# Substitutions in a minibinder against a bacterial class I SAM-dependent methyltransferase

Target methyltransferase: MSIYDNVGSDFDSMRNHVGVKDILEQVNVLGNEIRVLDLGCGTGHPIAKAISPVVNQYRGIDNSQPMLDAYMKNVQDADCVLMEMSELELISGQWDFIFSWGAICHLPIEQQKKTMSVVSSLLKPGGRFLFTSGKDADECTGKVGQYTVYHYSMGRRAYVEFLNENEMALIDARFSEGDFYVYTFRKGME

Starting binder: MFERFEEVLQKMFDSKDDDDFEEHLEEFLRLFENEHDDLSSMQYDIIQTLFMMIVLDFDAQNQ

Folding the sequences together gives this model.
């Protein structure tokens, strides 16, 4: 049994509900017969585990094989792809709901913009994009050993301006559980 | 407070065996339980991400 099997469960318990209510709210609005794409799905806990059983299709992407190994243990009948967000254009089809919880904000701003542009092309008319980032324009960095992790935010005004240019209009932006700042956008009707 | 989280994560990163790692992991979880409210959402995201990277790295070394 790997150390991750023991430690990952402890870590997941620290945030056992965060995000589930926010995502379920969108499912309730859009209906259960939807296709959902989870960008940076991690271990699938708590969100994918809770949501995948109540939608028609749930697909996760993550660039970490160890994360996806855990995802496949946590999510019943798991559907996931090992993929960088920079490669998102390789995903086919039209999606009702695409979201990124605690993930897209770790990309440099130019990569966020590229990903969001692709998100727009993957969404059905009236589909929704939800993501977490900062309320204000800012950046923060953490370093331990060889690892450096960034958090980049353009801030609310700039996200709205950029996503408007990509056929998406702001529905809501608010603080939610765990002090995550959650943006929700809707793609225009044809 | 962010620096305290980084310090404990550094101990986890530097751990040489399972017993060391588990000791520092317990220290991290206790710090998180008691003090995570003092982190901004951006800092919180970073700490969670670093934590998972360190866990996965330690697990890979002990395969």

The structures and outcomes described here are computed predictions, with no binding measurements behind them.

## I46L/L56V

With I46L/L56V, the variant ranks level with the starting design, which remains the incumbent. Both positions lie on the binder's third helix. Leucine at 46 keeps isoleucine's contacts with target C140, T141 and V149, but trades Y150 and H151 for G142. The shorter valine at 56 still reaches target Y4, P66 and M67. Both sites seem to accept a modest change in aliphatic shape.

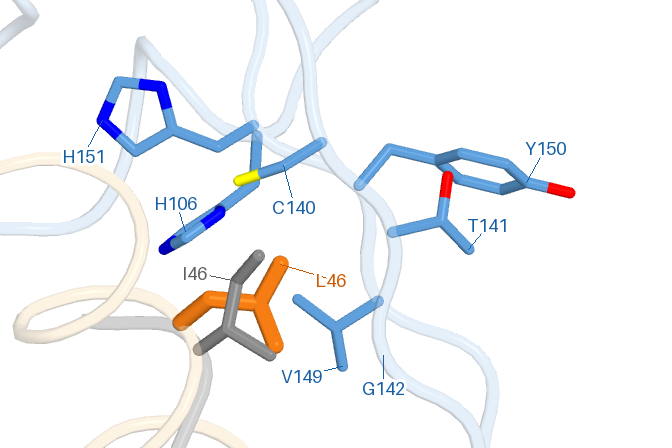
Binder I46L near target C140, V149 and H151, with the old side chain in gray, the new one in orange and target residues in blue. Throughout, dashed lines are the polar contacts of just the one model drawn; some don't hold up in repeat predictions, and the text doesn't count them.

## V55K/F58M

Predicted affinity is essentially unchanged by V55K/F58M, so the pair is not kept. Near the end of helix 3, lysine at 55 stays against target V7 and exchanges Y4 for G8, its hydrocarbon stem plausibly standing in for valine. Methionine at 58 meets target Y4, where phenylalanine meets I3. Binder D18 gains a hydrogen bond to target Y4, while binder M52 loses target Y4 and F11, so gains and losses may cancel.

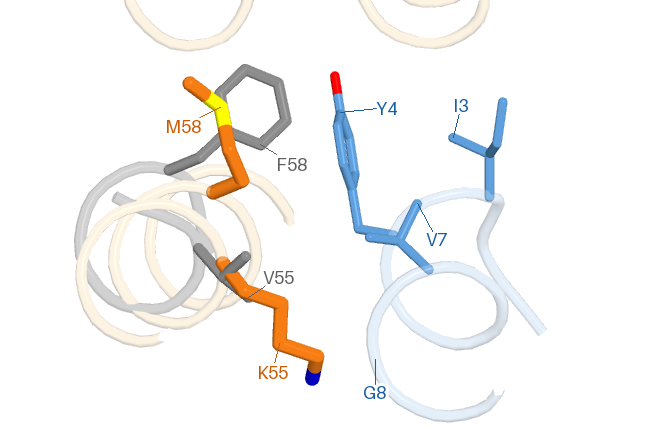
Binder V55K/F58M beside target I3, Y4, V7 and G8.

## L9W/T49L

Computed binding goes down sharply with L9W/T49L, and the variant is dropped. Binder T49, midway along helix 3, hydrogen-bonds to target H106. Leucine remains in contact with target H106 and V149 but has no hydroxyl to make that bond. On helix 1, tryptophan at 9 touches target V144 as leucine does, yet binder L50 loses target V144 and Y147. The missing hydrogen bond, crowding by the indole ring, or both could be responsible.

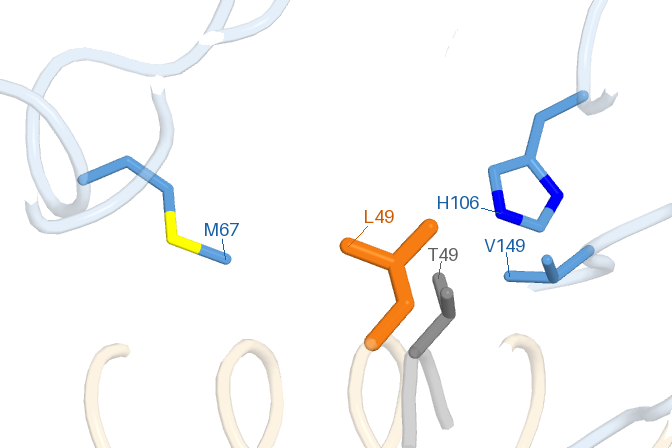
Binder T49L with target M67, H106 and V149.

## I46L/V55F

The I46L/V55F variant ranks lower than the incumbent and is set aside. This time leucine at 46 retains all of isoleucine's partners. Phenylalanine at 55 adds target G8 to Y4 and V7, while binder M52 loses contact with target Y4. Since I46L is tolerated alongside L56V, suspicion falls on a rigid ring fitting poorly against the target's N-terminal helix, although V55F is not tested alone.

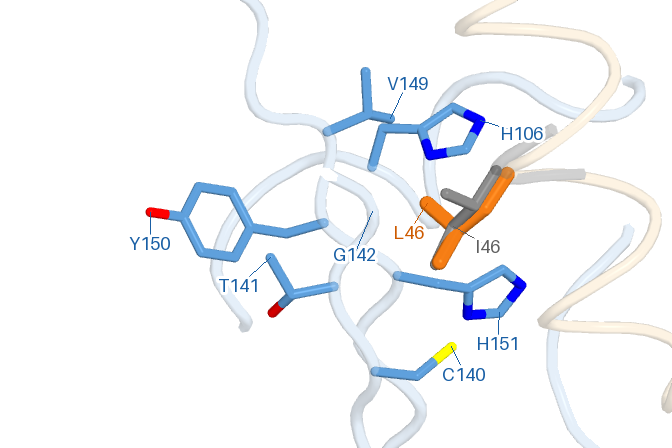
Binder I46L among target C140, T141, V149, Y150 and H151.

## F21P/D59Q

F21P/D59Q makes little difference to the ranking, and the incumbent stays. Proline at 21, in helix 2, preserves the contact with target I3. At the end of helix 3, binder D59 hydrogen-bonds to target S2 and the backbone of I3, whereas glutamine bonds to the backbone of target Y4 and D5. Backbone amides at the start of a helix often need partners, and either side chain may serve.

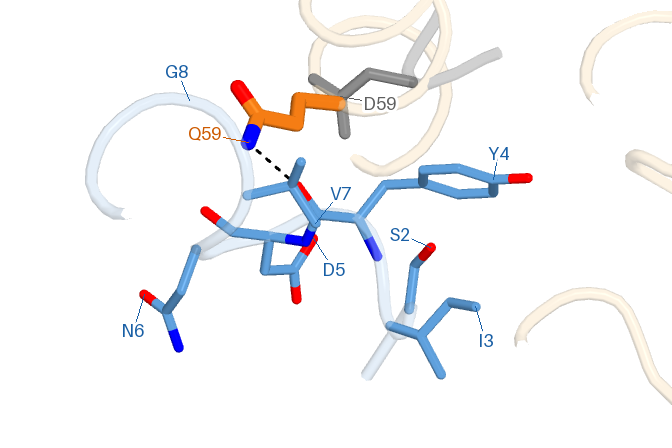
Binder D59Q next to target S2, I3, Y4 and D5.

## Q48L/L50H

Q48L/L50H is predicted to bind worse and is discarded. On helix 3, leucine at 48 keeps glutamine's contact with target R15 but loses F11. Binder L50 sits among target G142, V144, Y147 and V149. Histidine there gains K143 and a hydrogen bond to the G142 backbone but gives up Y147, and binder F13 also loses target V144. A polar ring may suit this greasy patch poorly, though position 48 could share the blame.

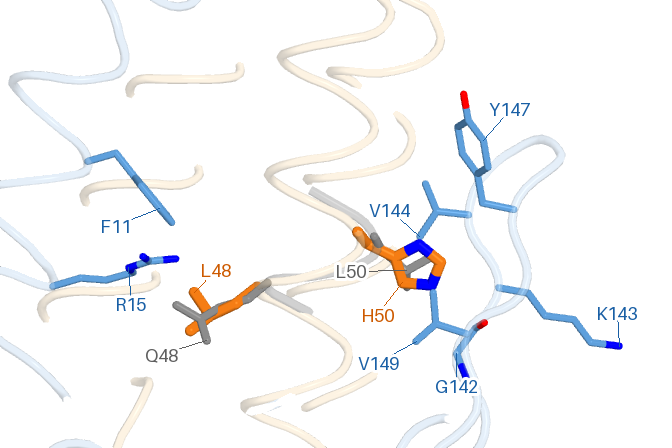
Binder Q48L/L50H with target F11, R15, G142, V144 and Y147.

## E26R/M42A

E26R/M42A ranks higher and becomes the incumbent. On helix 2, binder E26 has no consistent target partner, while arginine just grazes target D10. Early in helix 3, methionine at 42 lies against target D138, E139, C140 and H151, and alanine keeps only H151.

A positive charge near the target's D10 may help, as may removing a long nonpolar side chain from its acidic D138 and E139. The contacts alone do not explain the gain or show which substitution supplies it.

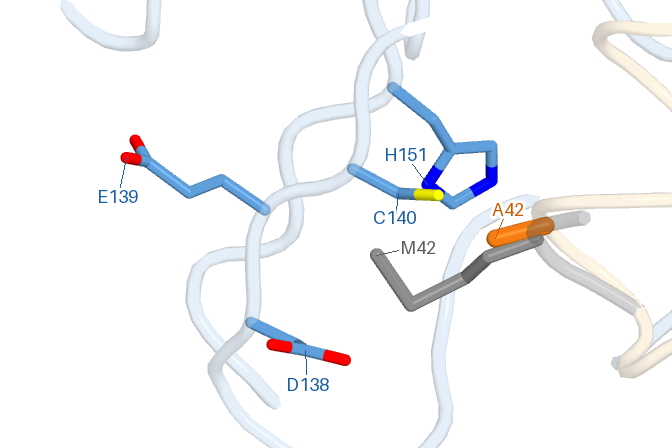
Binder M42A beside target D138, E139, C140 and H151.

## L9A/F28L

Predicted affinity is lower for L9A/F28L than for the new incumbent, so neither substitution is kept. Alanine at 9 still touches target V144, with less surface to offer. On helix 2, leucine at 28 loses phenylalanine's faint contact with target F11. Binder F32 also loses that ring, and binder Q48 loses its hydrogen bond to target R15. Shrinking these hydrophobic residues may loosen the support for their neighbours.

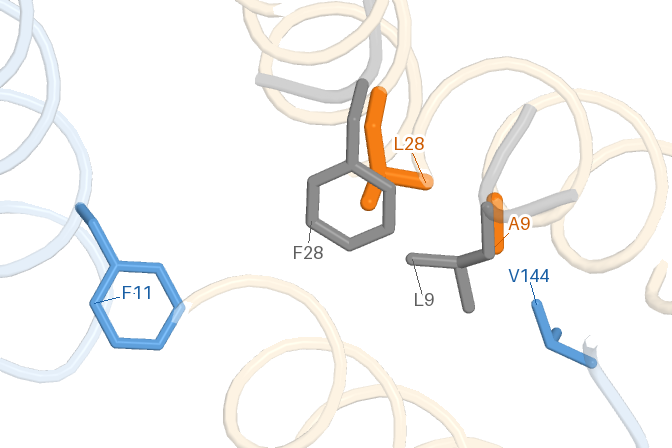
Binder L9A/F28L with target V144 and F11.

## F13M/D59E

Computed binding holds steady with F13M/D59E, leaving the incumbent in place. Methionine at 13, on helix 1, covers target V144, G145 and Y147 just as phenylalanine does. Glutamate at 59 drops the hydrogen bond to target S2 but retains those to the backbone of I3 and Y4. Each replacement preserves the broad chemistry of its site, which probably explains the tie.

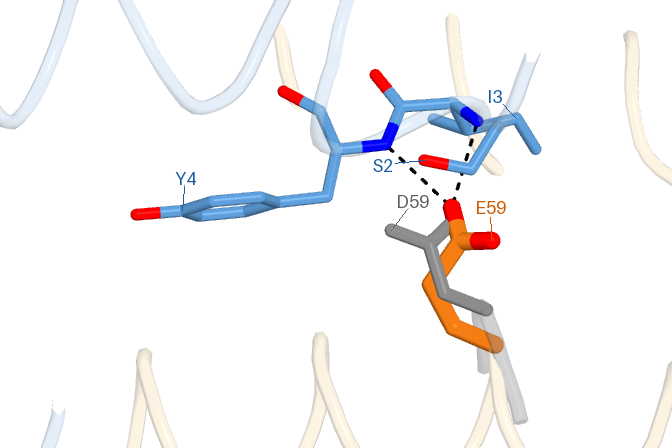
Binder D59E near target S2, I3 and Y4.

## F28Y/Q48M

The F28Y/Q48M variant ranks about the same and is not carried forward. Tyrosine at 28 rests against target M14, replacing phenylalanine's light touch on F11. Methionine at 48 cannot reproduce glutamine's hydrogen bond to target R15, but lies along M14 and R15 instead. The new packing may offset the lost bond and scattered losses elsewhere.

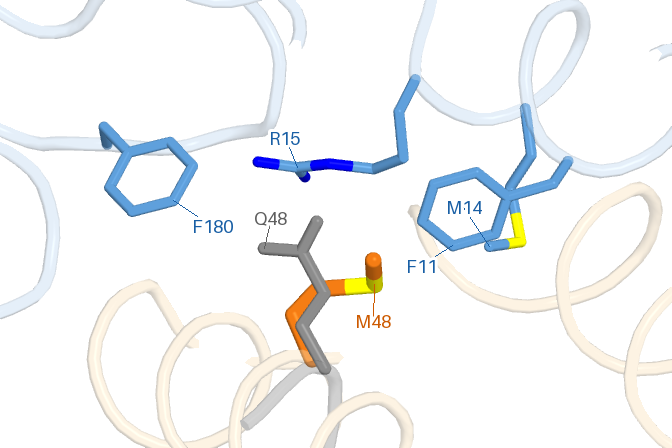
Binder Q48M with target F11, M14, R15 and F180.

## E6L/F58Y

Computed binding goes up with E6L/F58Y, and both substitutions join the incumbent. On helix 1, binder E6 hydrogen-bonds to the backbone of target K143, whereas leucine only brushes G142, K143 and V144. Tyrosine at 58 keeps the contact with target I3. Elsewhere, binder F2 shifts from target G142 to C140, binder L29 gains target V7, and binder L50 loses target V144. These small rearrangements offer no clear reason for the improvement.

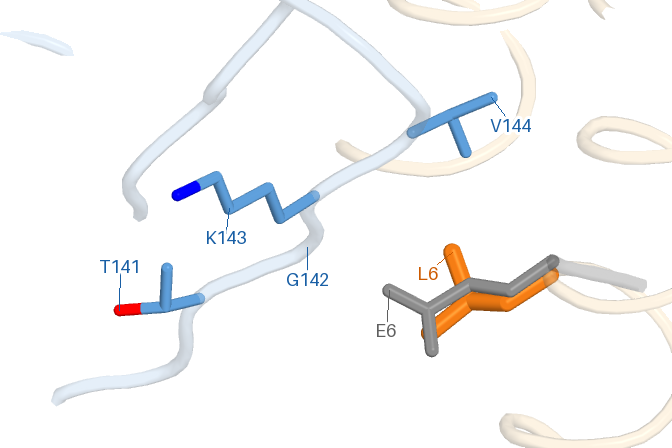
Binder E6L alongside target G142, K143 and V144.

## F28S/I46S

F28S/I46S is predicted to bind far worse, and the incumbent stands. Serine at 28 no longer reaches target F11. Serine at 46 makes only glancing contacts where isoleucine nestles against target C140, T141, V149, Y150 and H151. Binder Q48 also loses its hydrogen bond to target R15, and binder D37 comes close to the similarly charged target D179. Stripping hydrophobic bulk from separate patches is the likely cause, with each one's share unknown.

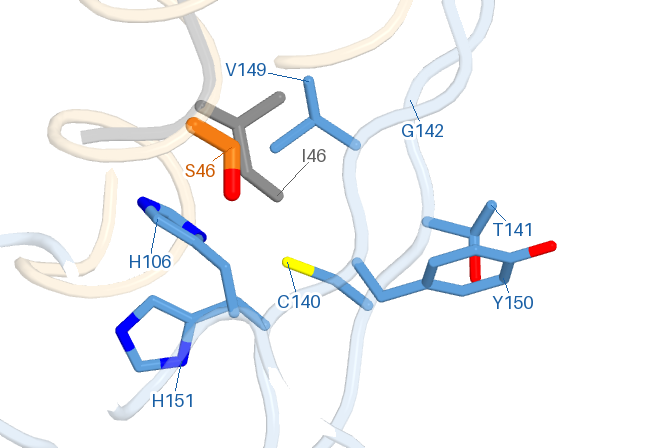
Binder I46S among target H106, C140, V149, Y150 and H151.

## D45N/I46V

Predicted affinity hardly moves with D45N/I46V, which is not adopted. Asparagine at 45, on helix 3, keeps aspartate's hydrogen bond to target H106, adds another to the G102 backbone and touches H151. Valine at 46 holds only target C140 and V149. Unless the effects cancel, this suggests that the charge at 45 is dispensable and a smaller branched hydrophobe suffices at 46.

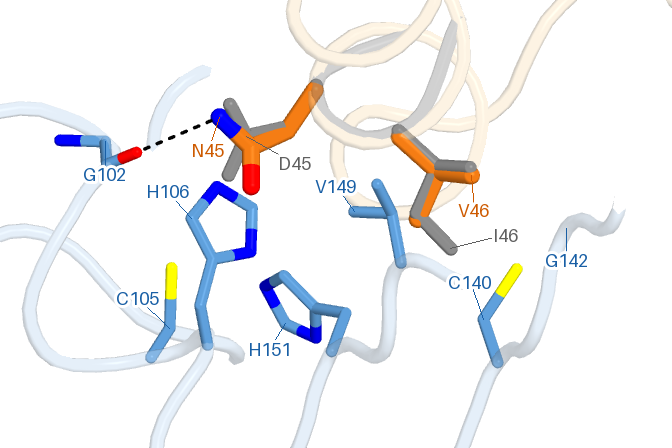
Binder D45N/I46V with target G102, H106, C140, V149 and H151.

## L6I/M53I

L6I/M53I ranks on a par with the incumbent and does not replace it. Isoleucine at 6 settles against target V144, which leucine only skims. On helix 3, isoleucine at 53 keeps methionine's contact with target Y147. Binder F2 loses target C140 and binder L29 loses target V7, with no evident net cost. Both substituted sites appear to accept another similarly sized nonpolar residue.

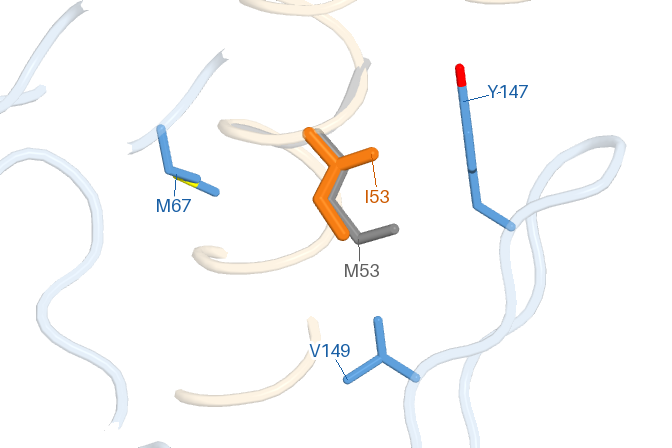
Binder M53I near target M67, Y147 and V149.

## F13A/F32Y

With F13A/F32Y, the design is predicted to bind about as well as before, so the incumbent remains. Binder F13 spans target V144, G145, Q146 and Y147, while alanine scarcely reaches V144. Tyrosine at 32, on helix 2, maintains the ring's contacts with target F11 and M14. The contacts do not explain why so large a truncation is tolerated, and position 13 may contribute less than its footprint suggests.

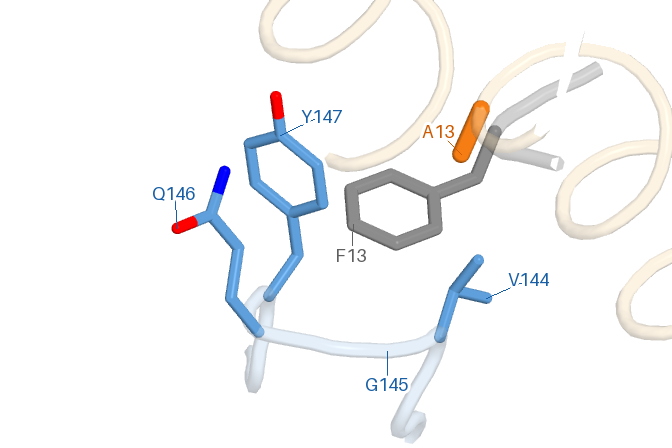
Binder F13A beside target V144, G145, Q146 and Y147.

## D45T/Q48E

Predicted affinity is higher with D45T/Q48E, making this variant the incumbent. Threonine at 45 gives up the hydrogen bond to target H106, stays against G102 and adds H151. Glutamate at 48 remains beside target F11 and turns glutamine's hydrogen bond with R15 into a salt bridge.

In effect, a negative charge moves one turn along helix 3 to face a positive partner. That pairing may help, and threonine may be easier to bury than aspartate, but neither substitution is tested separately.

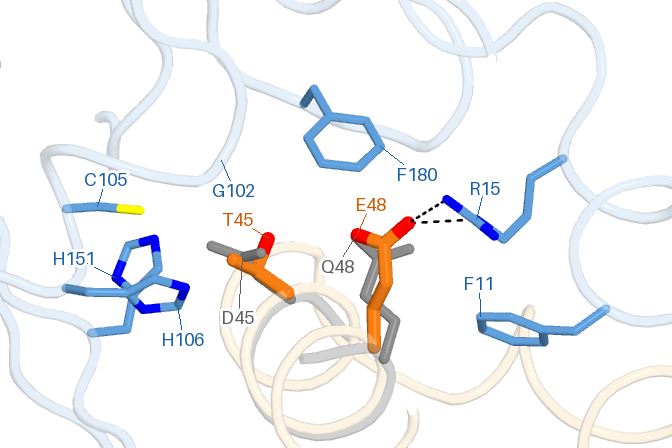
Binder D45T/Q48E with target F11, R15, G102, H106 and H151.

## S41R/Y44K

S41R/Y44K leaves the ranking roughly where it is and is not kept. At the start of helix 3, arginine at 41 hydrogen-bonds to the backbone of target G178, where serine uses that of D179. Lysine at 44 exchanges tyrosine's contact with target F180 for a salt bridge to D179. Meanwhile, binder E48 loses its salt bridge to target R15, and binder F32 loses target M14 and R15. The new ion pair may merely make up for those losses.

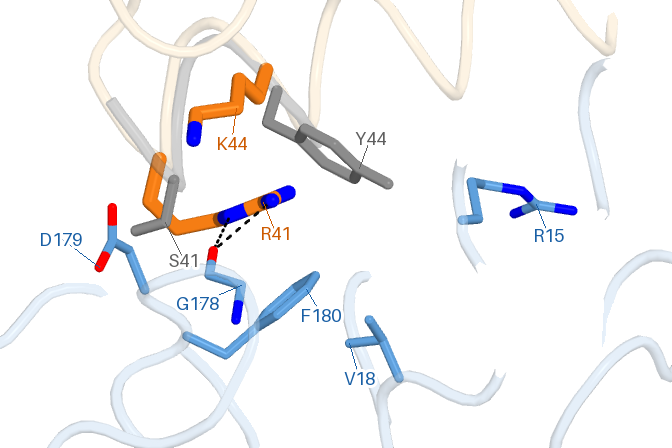
Binder S41R/Y44K near target R15, G178, D179 and F180.

## The final design: E6L/E26R/M42A/D45T/Q48E/F58Y

The best design combines E26R/M42A, E6L/F58Y and D45T/Q48E. It ranks far higher than the start, and its interface is predicted with confidence.

Final binder: MFERFLEVLQKMFDSKDDDDFEEHLREFLRLFENEHDDLSSAQYTIIETLFMMIVLDYDAQNQ

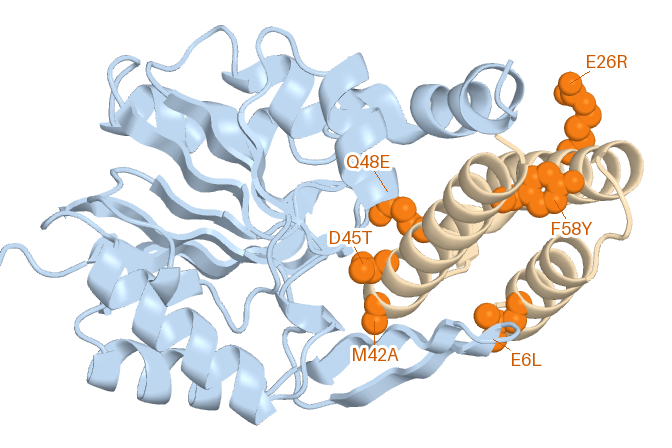
The whole final complex, with the target in pale blue, the binder in pale orange and side chains that differ from the start as orange spheres.

## What this target wants from a binder

The predictions favor a largely hydrophobic helix 3 as the core of the interface. Binder I46 and L50 cover the target's strands around C140, V144 and V149, while binder M52, V55 and L56 gather around target Y4. From the flanking helices, binder L9 meets target V144, and binder F28, L29 and F32 meet target F11. Because substitutions come in pairs, individual preferences are inferences, but they point to leucine at 9, an aromatic ring at 28, and isoleucine, leucine or valine at 46.

Polar residues are favored where they have a specific partner: binder T49 with target H106, binder E48 with target R15, and a hydrogen-bond acceptor at 59 with the target's N-terminal backbone. The top-ranked combination also has an aliphatic residue at 6, arginine at 26, alanine at 42, threonine at 45 and tyrosine at 58. Position 13 appears forgiving.

The predictions disfavor variants that put serine at 28 and 46, or tryptophan at 9 with leucine at 49, most strongly. They also argue against shrinking 9 and 28 together, and suggest caution with histidine at 50 and phenylalanine at 55. A new hydrogen bond or salt bridge does not reliably raise predicted affinity when existing contacts are lost along the way.